Antibody Fv design against a MarR family regulator

The target is a DNA-binding MarR family transcriptional regulator from Alphaproteobacteria, and its site poses a problem of mixed chemistry. A binder must cover exposed proline and leucine side chains while accommodating the backbone groups and charges of the surrounding helices, strands and loops.

Target sequence: MTSAASTPAYVLDEQIGFILRQVSQRHTTIFMTLMGEDLTPTQWAALAKLHQLGPLSQNLLGRHTAMDAATIKGVVDRLTKRGLTATSPDPDDGRRLLVALTPEGEAMVERCLPRAIAITEETLKELSAAERATLTALLQKML

Starting Fv: VH: EVQLVESGGGLVKPGGSLRLSCAASGYTVSGHPLHWVRQAPGKGLEWIGYILGGAHVNHYNEKFKTRFTISVDKAKNSAYLQMNSLRAEDTAVYYCTRDRFDTNVFAYWGQGTLVTVSS VL: DIQMTQSPSSLSASVGDRVTITCRASEDILKLLAWYQQKPGKVPKLLIYDASTLQTGVPSRFSGTGSGTDYTLTISSLQPEDVATYFCQQLYSRTRTFGQGTKLEIK

Predicted structure:
């Protein structure tokens, strides 16, 4: 045998993980440029989910935002300190915590929704409506 | 065991007001969102709103926001639905319900109280 | 608001039959859907949440499936005690909305 079995060619630029990271980085740059209000993407995700779903346990909010327990706790703590969320301990189980938007948090979400829409439009601006629908469906299939 | 008991229903004329009560037992009412849901006779279910007393927040279905108010009395472990400017279409059985902590679905229901709005 | 449309409005079936009830949302609700059973003269009871997860104590003949806008409740072998009205509910929006109900009767 003149050579060992070769490893299939690997080109980083063609790998889905690298492509996804670059797209995510572009989205984050757009987010930080357009959102304002000193909100990070994870803080916005938490606020938007509470606006969408209503009050949630901190753990359930973490599941809906793909954040582990330590991360969601840190996010909720910062949002509560800013007066955008309120927490309500479960008096019947001290390990449980509910999180809800305050009136100030509601107003923040409502004010920022047009900016979130603009972030989505800018992120996807090179895609047709049909391509956007296909992309979203394929990405959701991968989750 | 979690139990919810509604009371205060009855006959009222159009334009009138009525206050419904929801007495909670087996848990602390202010520690979980408490919802009101109604069901017109022979009809489906309609969500009215909730209150989370421990966090001092509430949210309403826009249809009811100007006429209905939800409140909590922690000392009595009870919630209330204040209904004003009642109309014939508000005739329904009114339920209080509590979500399940881990799923946000309506797992605990009271027996309901009937409100009839008629001349 | 998200509209929930159930089909059929009513149906009759025999004991042992496979029964399906459908629920369509006016937009994608990402499987955030619950099914409730309301027996005559009784209060609603949770059957299924997250489209397919059975609530504790619910008989295994009940199942749920679906995604996007289209969801189905199935009773694999109808029993006499399953006479009820069945409601779907979306939890995708905090403005909770229910289907109009499906009344199930035994022939």
């Amino acid at each position: 045998m003149t050579s060992a079995a070769s490893t299939p060619a690997y080109v980083l630029d063609e790998q889905i993980g690298f492509i996804l990271r670059q797209v995510s980085q572009r989205h984050t740059t757009i987010f930080m440029t357009l959102m304002g209000e000193d909100l990070t993407p994870t803080q916005w995700a938490a606020l938007a989910k509470l606006h969408q779903l209503g009050p949630l346990s901190q753990n359930l909010l973490g599941r809906h935002t793909a954040m582990d327990a330590a991360t969601i706790k840190g996010v909720v703590d910062r949002l509560t300190k800013r007066g955008l969320t309120a927490t309500s301990p479960d008096p019947d189980d001290g390990r449980r915590l509910l999180v809800a938007l305050t009136p100030e948090g509601e107003a923040m979400v409502e004010r920022c929704l047009p900016r979130a829409i603009a972030i989505t439009e800018e992120t996807l601006k090179e895609l047709s409506a049909a391509e956007r629908a296909t992309l979203t469906a394929l990405l959701q299939k991968m989750l | 065991e979690v139990q919810l008991v509604e009371s205060g229903g009855g006959l009222v004329k159009p334009g009138g007001s009525l206050r419904l009560s929801c007495a909670a037992s087996g848990y602390t009412v202010s520690g979980h969102p408490l919802h009101w849901v109604r069901q017109a006779p022979g009809k489906g279910l309609e969500w009215i709103g909730y209150i989370l007393g421990g966090a001092h927040v509430n949210h309403y279905n826009e249809k009811f926001k100007t006429r209905f108010t939800i409140s909590v009395d922690k000392a009595k472990n009870s919630a209330y639905l204040q209904m004003n400017s009642l109309r014939a279409e508000d005739t329904a059985v009114y339920y209080c319900t509590r979500d399940r902590f881990d799923t946000n679905v309506f797992a605990y229901w009271g027996q309901g109280t009937l409100v009839t709005v008629s001349s | 608001d998200i509209q929930m449309t159930q089909s059929p409005s009513s149906l009759s079936a025999s004991v042992g039959d496979r029964v399906t009830i459908t629920c369509r949302a006016s937009e994608d609700i990402l499987k955030l859907l619950a099914w409730y059973q309301q027996k005559p003269g009784k209060v609603p009871k949770l059957l299924i949440y997250d489209a397919s997860t059975l609530q504790t104590g619910v008989p295994s003949r009940f199942s749920g499936t679906g995604s996007g806008t289209d969801y189905t409740l199935t009773i694999s072998s109808l029993q006499p005690e399953d006479v009820a009205t069945y409601f779907c509910q979306q939890l995708y929006s905090r403005t909770r909305t229910f289907g109009q109900g499906t009344k199930l009767e035994i022939k």

All structures here are computed, and each effect reflects a predicted interface rather than a measurement. Binder residues are marked HC (heavy chain) or LC (light chain), and unmarked residues belong to the target. Numbering runs sequentially along each chain.

At the start, HC Pro33, HC Tyr50 and HC Leu52 gather around Pro55. HC Thr28 meets Pro91 and Asp92, HC Phe101 lies against Ser57 and Arg96 through Leu98, and the third LC binding loop meets the helix end at Gln52. Each mutant is built on and compared with the parent, the best design so far.

HC Gly31→Ser + HC Leu52→Phe + LC Arg94→Gly is predicted to make a much looser binder. In the parent, HC Gly31 grazes the target, HC Leu52 covers Pro55 and Leu98, and LC Arg94 hydrogen-bonds to the His51 and Gln52 backbones and pairs with Glu106. The mutant cannot be placed reliably. Losing the arginine is a plausible cause, but the three changes are not separated.

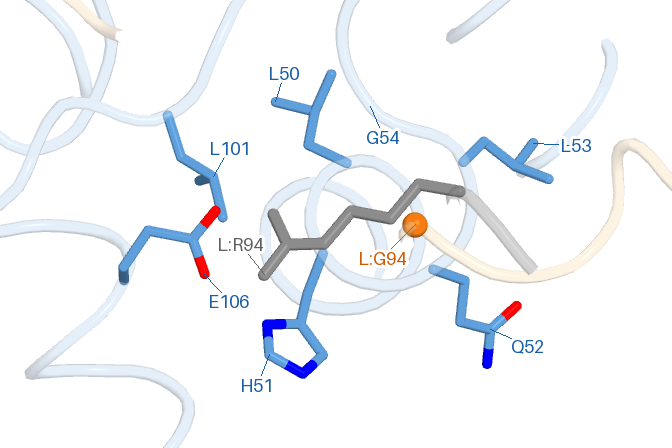
LC Arg94→Gly beside His51, Gln52 and Glu106, with the old side chain gray, the new one orange and target residues blue. In every panel, a dashed line is a polar contact in that particular model; the text counts only contacts that most of the models share.

The LC Tyr92→Phe mutant is expected to keep about the parent's affinity, and is not adopted. Either ring rests on Gln52 with the backbone hydrogen bond intact, which suggests that the hydroxyl adds little.

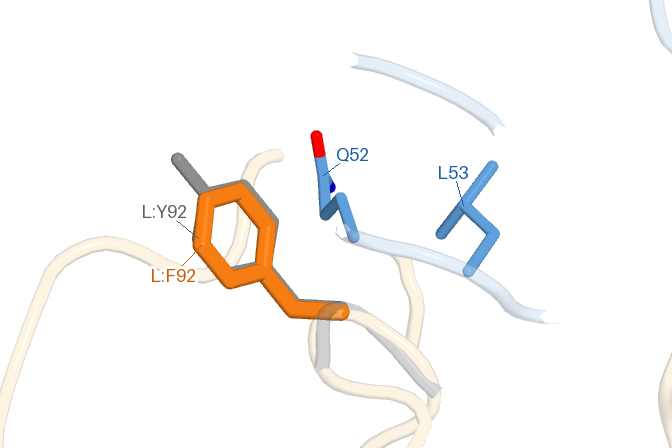
LC Tyr92→Phe with Gln52 and Leu53.

For LC Leu91→Tyr, the computed binding verdict is favorable, and this mutant becomes the parent. Both side chains only brush Leu53, so the contacts do not explain the gain.

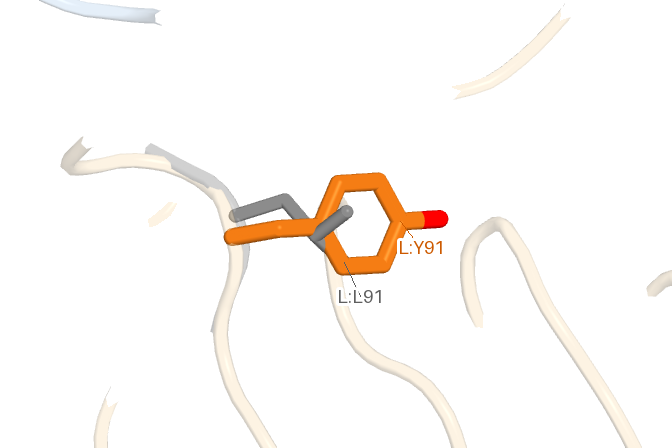
LC Leu91→Tyr, with no target residue near enough to be drawn.

HC Asp102→Arg brings a steep decline in predicted affinity. The aspartate, in the third HC binding loop, makes only marginal contact with Leu60, yet its replacement leaves the binding pose uncertain. A longer, positive side chain may be poorly tolerated near Arg96.

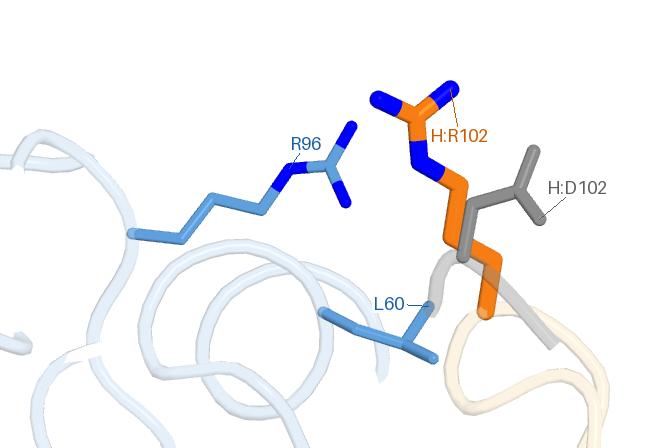
HC Asp102→Arg with Leu60 and Arg96.

Checked in silico, HC Ser30→Gln + LC Tyr91→His + LC Tyr92→Arg looks like a major downgrade. The first two positions remain at the fringe, by Ser88 and Leu53 respectively. LC Arg92 gives up the packing and backbone hydrogen bond with Gln52, a possible cause of the drop, although HC Asp102 gains a bond to Ser57.

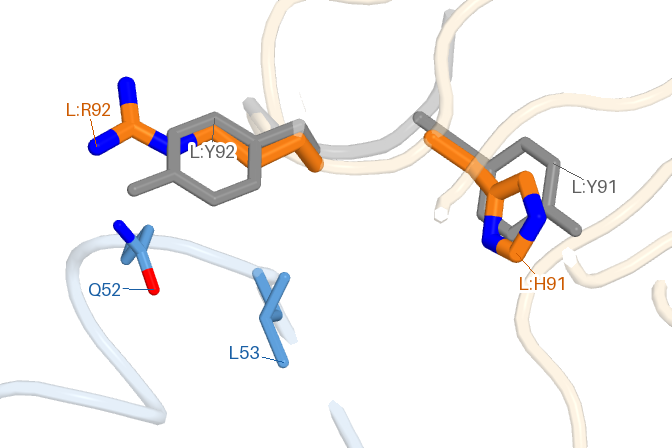
LC Tyr91→His + LC Tyr92→Arg with Gln52 and Leu53.

Modelled with the target, LC Arg94→Ser appears to be a far weaker binder. No dependable pose emerges. Serine is uncharged and probably too short to reach Glu106 or lie along His51, Leu53 and Gly54 as arginine does. This single change supports the suspicion raised by the earlier glycine.

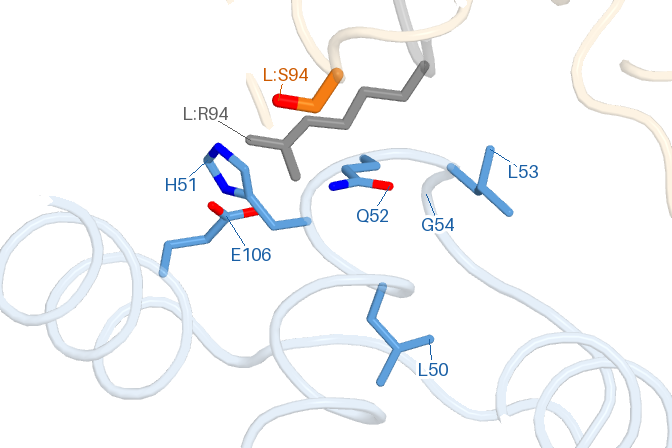
LC Arg94→Ser with Leu50 through Gly54 and Glu106.

HC Leu52→Asp + HC Gly54→Asn + LC Tyr91→Leu is predicted to loosen binding greatly. HC Asp52 loses the leucine's packing on Pro55, Ser88 and Leu98, as might be expected of a charge on a largely nonpolar patch. HC Asn54 gains a hydrogen bond to the Thr87 backbone, but the pose shifts and HC Thr28 leaves Pro91 and Asp92. The LC change also undoes an earlier gain, so the blame may be shared.

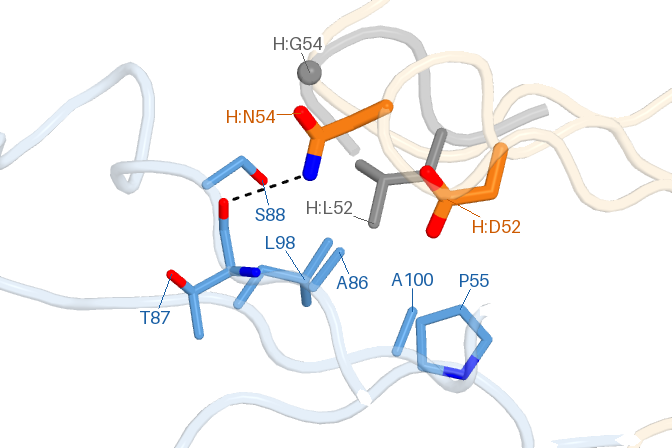
HC Leu52→Asp + HC Gly54→Asn with Pro55, Thr87, Ser88 and Leu98.

The LC Tyr92→Asn mutant is expected to gain affinity, and is carried forward. It keeps the backbone hydrogen bond to Gln52 and trades ring packing for a side-chain hydrogen bond to the same residue. A small amide seems a better partner for this glutamine than an aromatic ring.

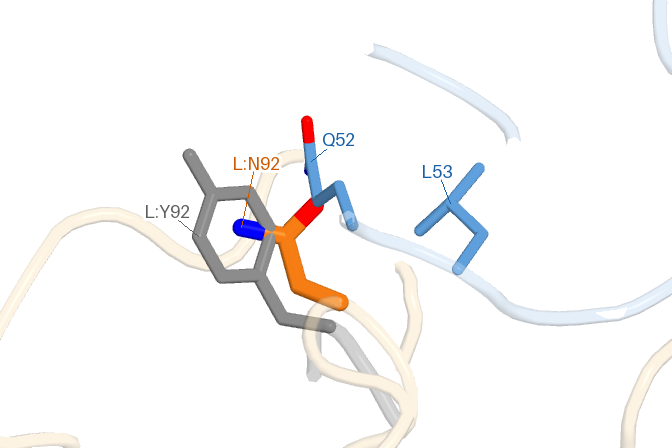
LC Tyr92→Asn with Gln52 and Leu53.

For HC Ala55→Leu + HC Phe101→Arg + LC Arg94→Lys, the computed verdict is favorable, and all three enter the parent. Where alanine hardly reached the strands, HC Leu55 spreads across Ala86 through Ser88 and Leu98 through Ala100. HC Arg101 exchanges aromatic packing for a salt bridge to Asp93, though it sits near the like charge of Arg96. LC Lys94 preserves the bonds to His51, Gln52 and Glu106. Elsewhere, Arg96 gains a hydrogen bond from the HC Gly31 backbone and a salt bridge from HC Asp102, while HC Pro33 loses its packing. No one change can be given the credit.

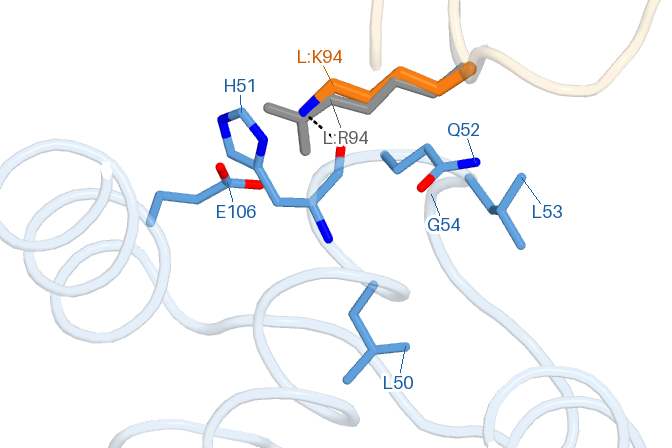
LC Arg94→Lys with His51, Gln52, Leu53, Gly54 and Glu106.

HC Gly31→Leu brings a decline in predicted affinity. The leucine reaches Pro91, but the backbone bond to Arg96 disappears and HC Thr28 loses its hold on Pro91 and Asp92. Added bulk here seems to unseat the first HC binding loop.

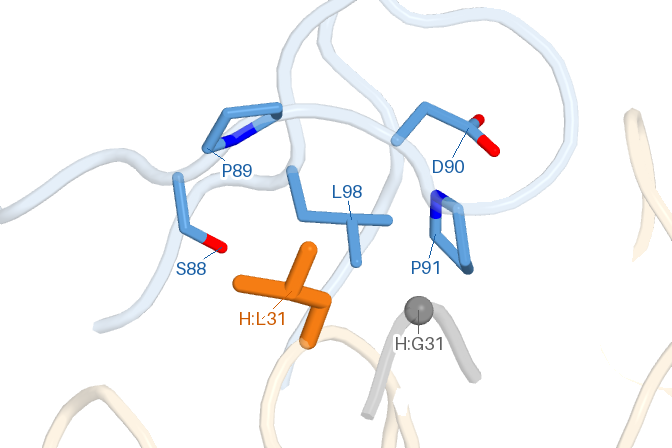
HC Gly31→Leu with Ser88 through Pro91 and Leu98.

In silico, HC Asp102→Tyr looks like a large step down in binding. The aspartate hydrogen-bonds to Ser57, reaches Arg63 through its backbone and pairs with Arg96. Tyrosine instead lies against Ser57, Asp90 and Leu98 and bonds to Asp90, while HC Gly31 releases Arg96 and HC Leu55 slips off Val99 and Ala100. Together with the arginine result, this suggests a need for a small or acidic residue.

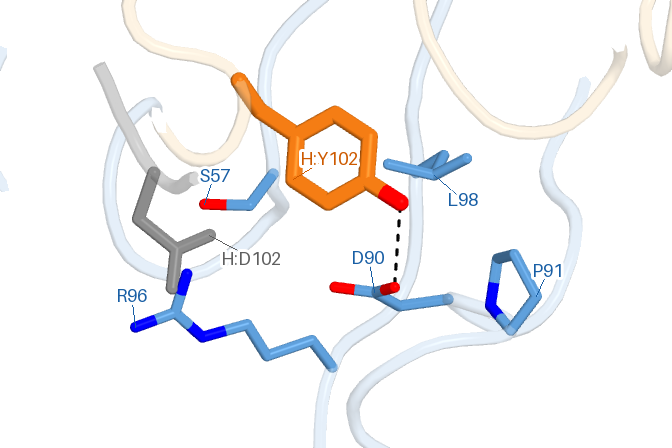
HC Asp102→Tyr with Ser57, Asp90, Arg96 and Leu98, the old binder overlaid on the new pose.

Modelled in the complex, HC Tyr50→Phe seems no different as a binder, and the parent stands. Both rings cover Pro55. HC Asp102 loses its Ser57 and Arg96 bonds at no evident cost, so those bonds alone may not explain the preference for aspartate.

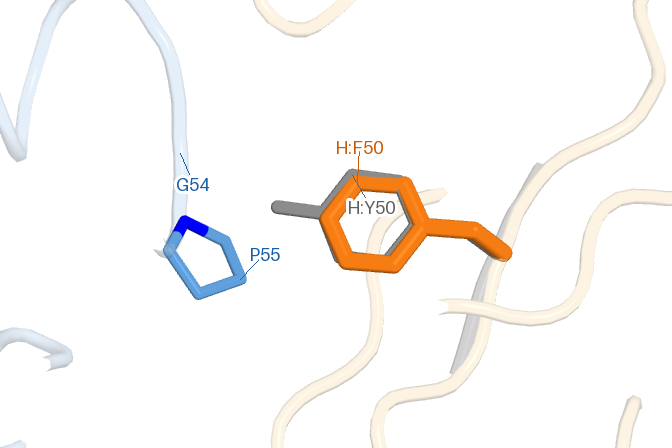
HC Tyr50→Phe with Gly54 and Pro55.

HC Ser30→Gly + HC Tyr50→Gln + HC Leu55→Asn is predicted to give a much looser binder. HC Gly30 forfeits only glancing contacts and HC Gln50 still meets Pro55, but HC Asn55 merely skims Ala86. HC Leu52 and HC Val57 also leave Pro55. Lost nonpolar coverage is a reasonable explanation, even though HC His56 moves onto Ala86 and Ala100.

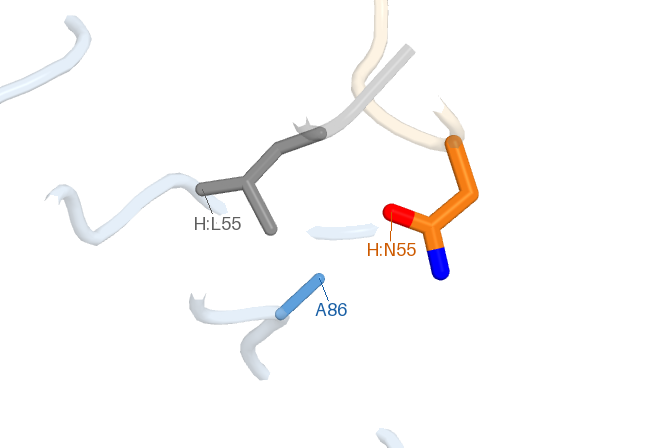
HC Leu55→Asn with Ala86, the old binder overlaid on the new pose.

The HC Thr28→Ser + HC Leu55→Tyr + LC Leu32→Met mutant is expected to lose much affinity. HC Ser28 lacks the threonine's side-chain bond to Asp92. HC Tyr55 bonds to the Thr87 and Ser88 backbones but abandons Leu98 through Ala100, while LC Met32 keeps His64 and adds Leu53. The lost contacts may outweigh the new ones, though no change is tested alone.

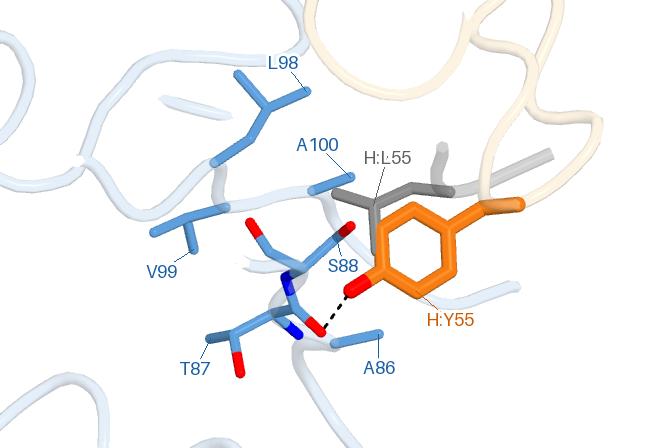
HC Leu55→Tyr with Ala86 through Ser88 and Leu98 through Ala100.

The best design carries HC Ala55→Leu + HC Phe101→Arg + LC Leu91→Tyr + LC Tyr92→Asn + LC Arg94→Lys. It is predicted to bind far better than the start, with a confidently modelled interface.

Final Fv: VH: EVQLVESGGGLVKPGGSLRLSCAASGYTVSGHPLHWVRQAPGKGLEWIGYILGGLHVNHYNEKFKTRFTISVDKAKNSAYLQMNSLRAEDTAVYYCTRDRRDTNVFAYWGQGTLVTVSS VL: DIQMTQSPSSLSASVGDRVTITCRASEDILKLLAWYQQKPGKVPKLLIYDASTLQTGVPSRFSGTGSGTDYTLTISSLQPEDVATYFCQQYNSKTRTFGQGTKLEIK

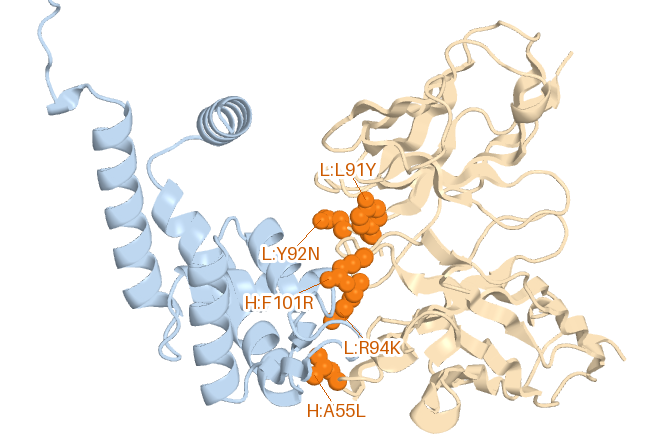
The final complex, with the target pale blue, the binder pale orange and side chains that differ from the start as orange spheres.

On the light chain, the predictions favor a long positive side chain at LC 94 for Glu106 and the His51 backbone, asparagine at LC 92 for Gln52, and, for unclear reasons, tyrosine at LC 91. On the heavy chain they favor aspartate at HC 102 and glycine at HC 31, and accept tyrosine or phenylalanine at HC 50 over Pro55. Combined changes give less certain support to leucines at HC 52 and HC 55 over Pro55 and the strands, threonine at HC 28 by Asp92, and arginine at HC 101 by Asp93. The predictions disfavor short neutral residues at LC 94 and bulk at HC 31 or HC 102, and, more tentatively, arginine at LC 92 and polar or aromatic replacements for those two leucines.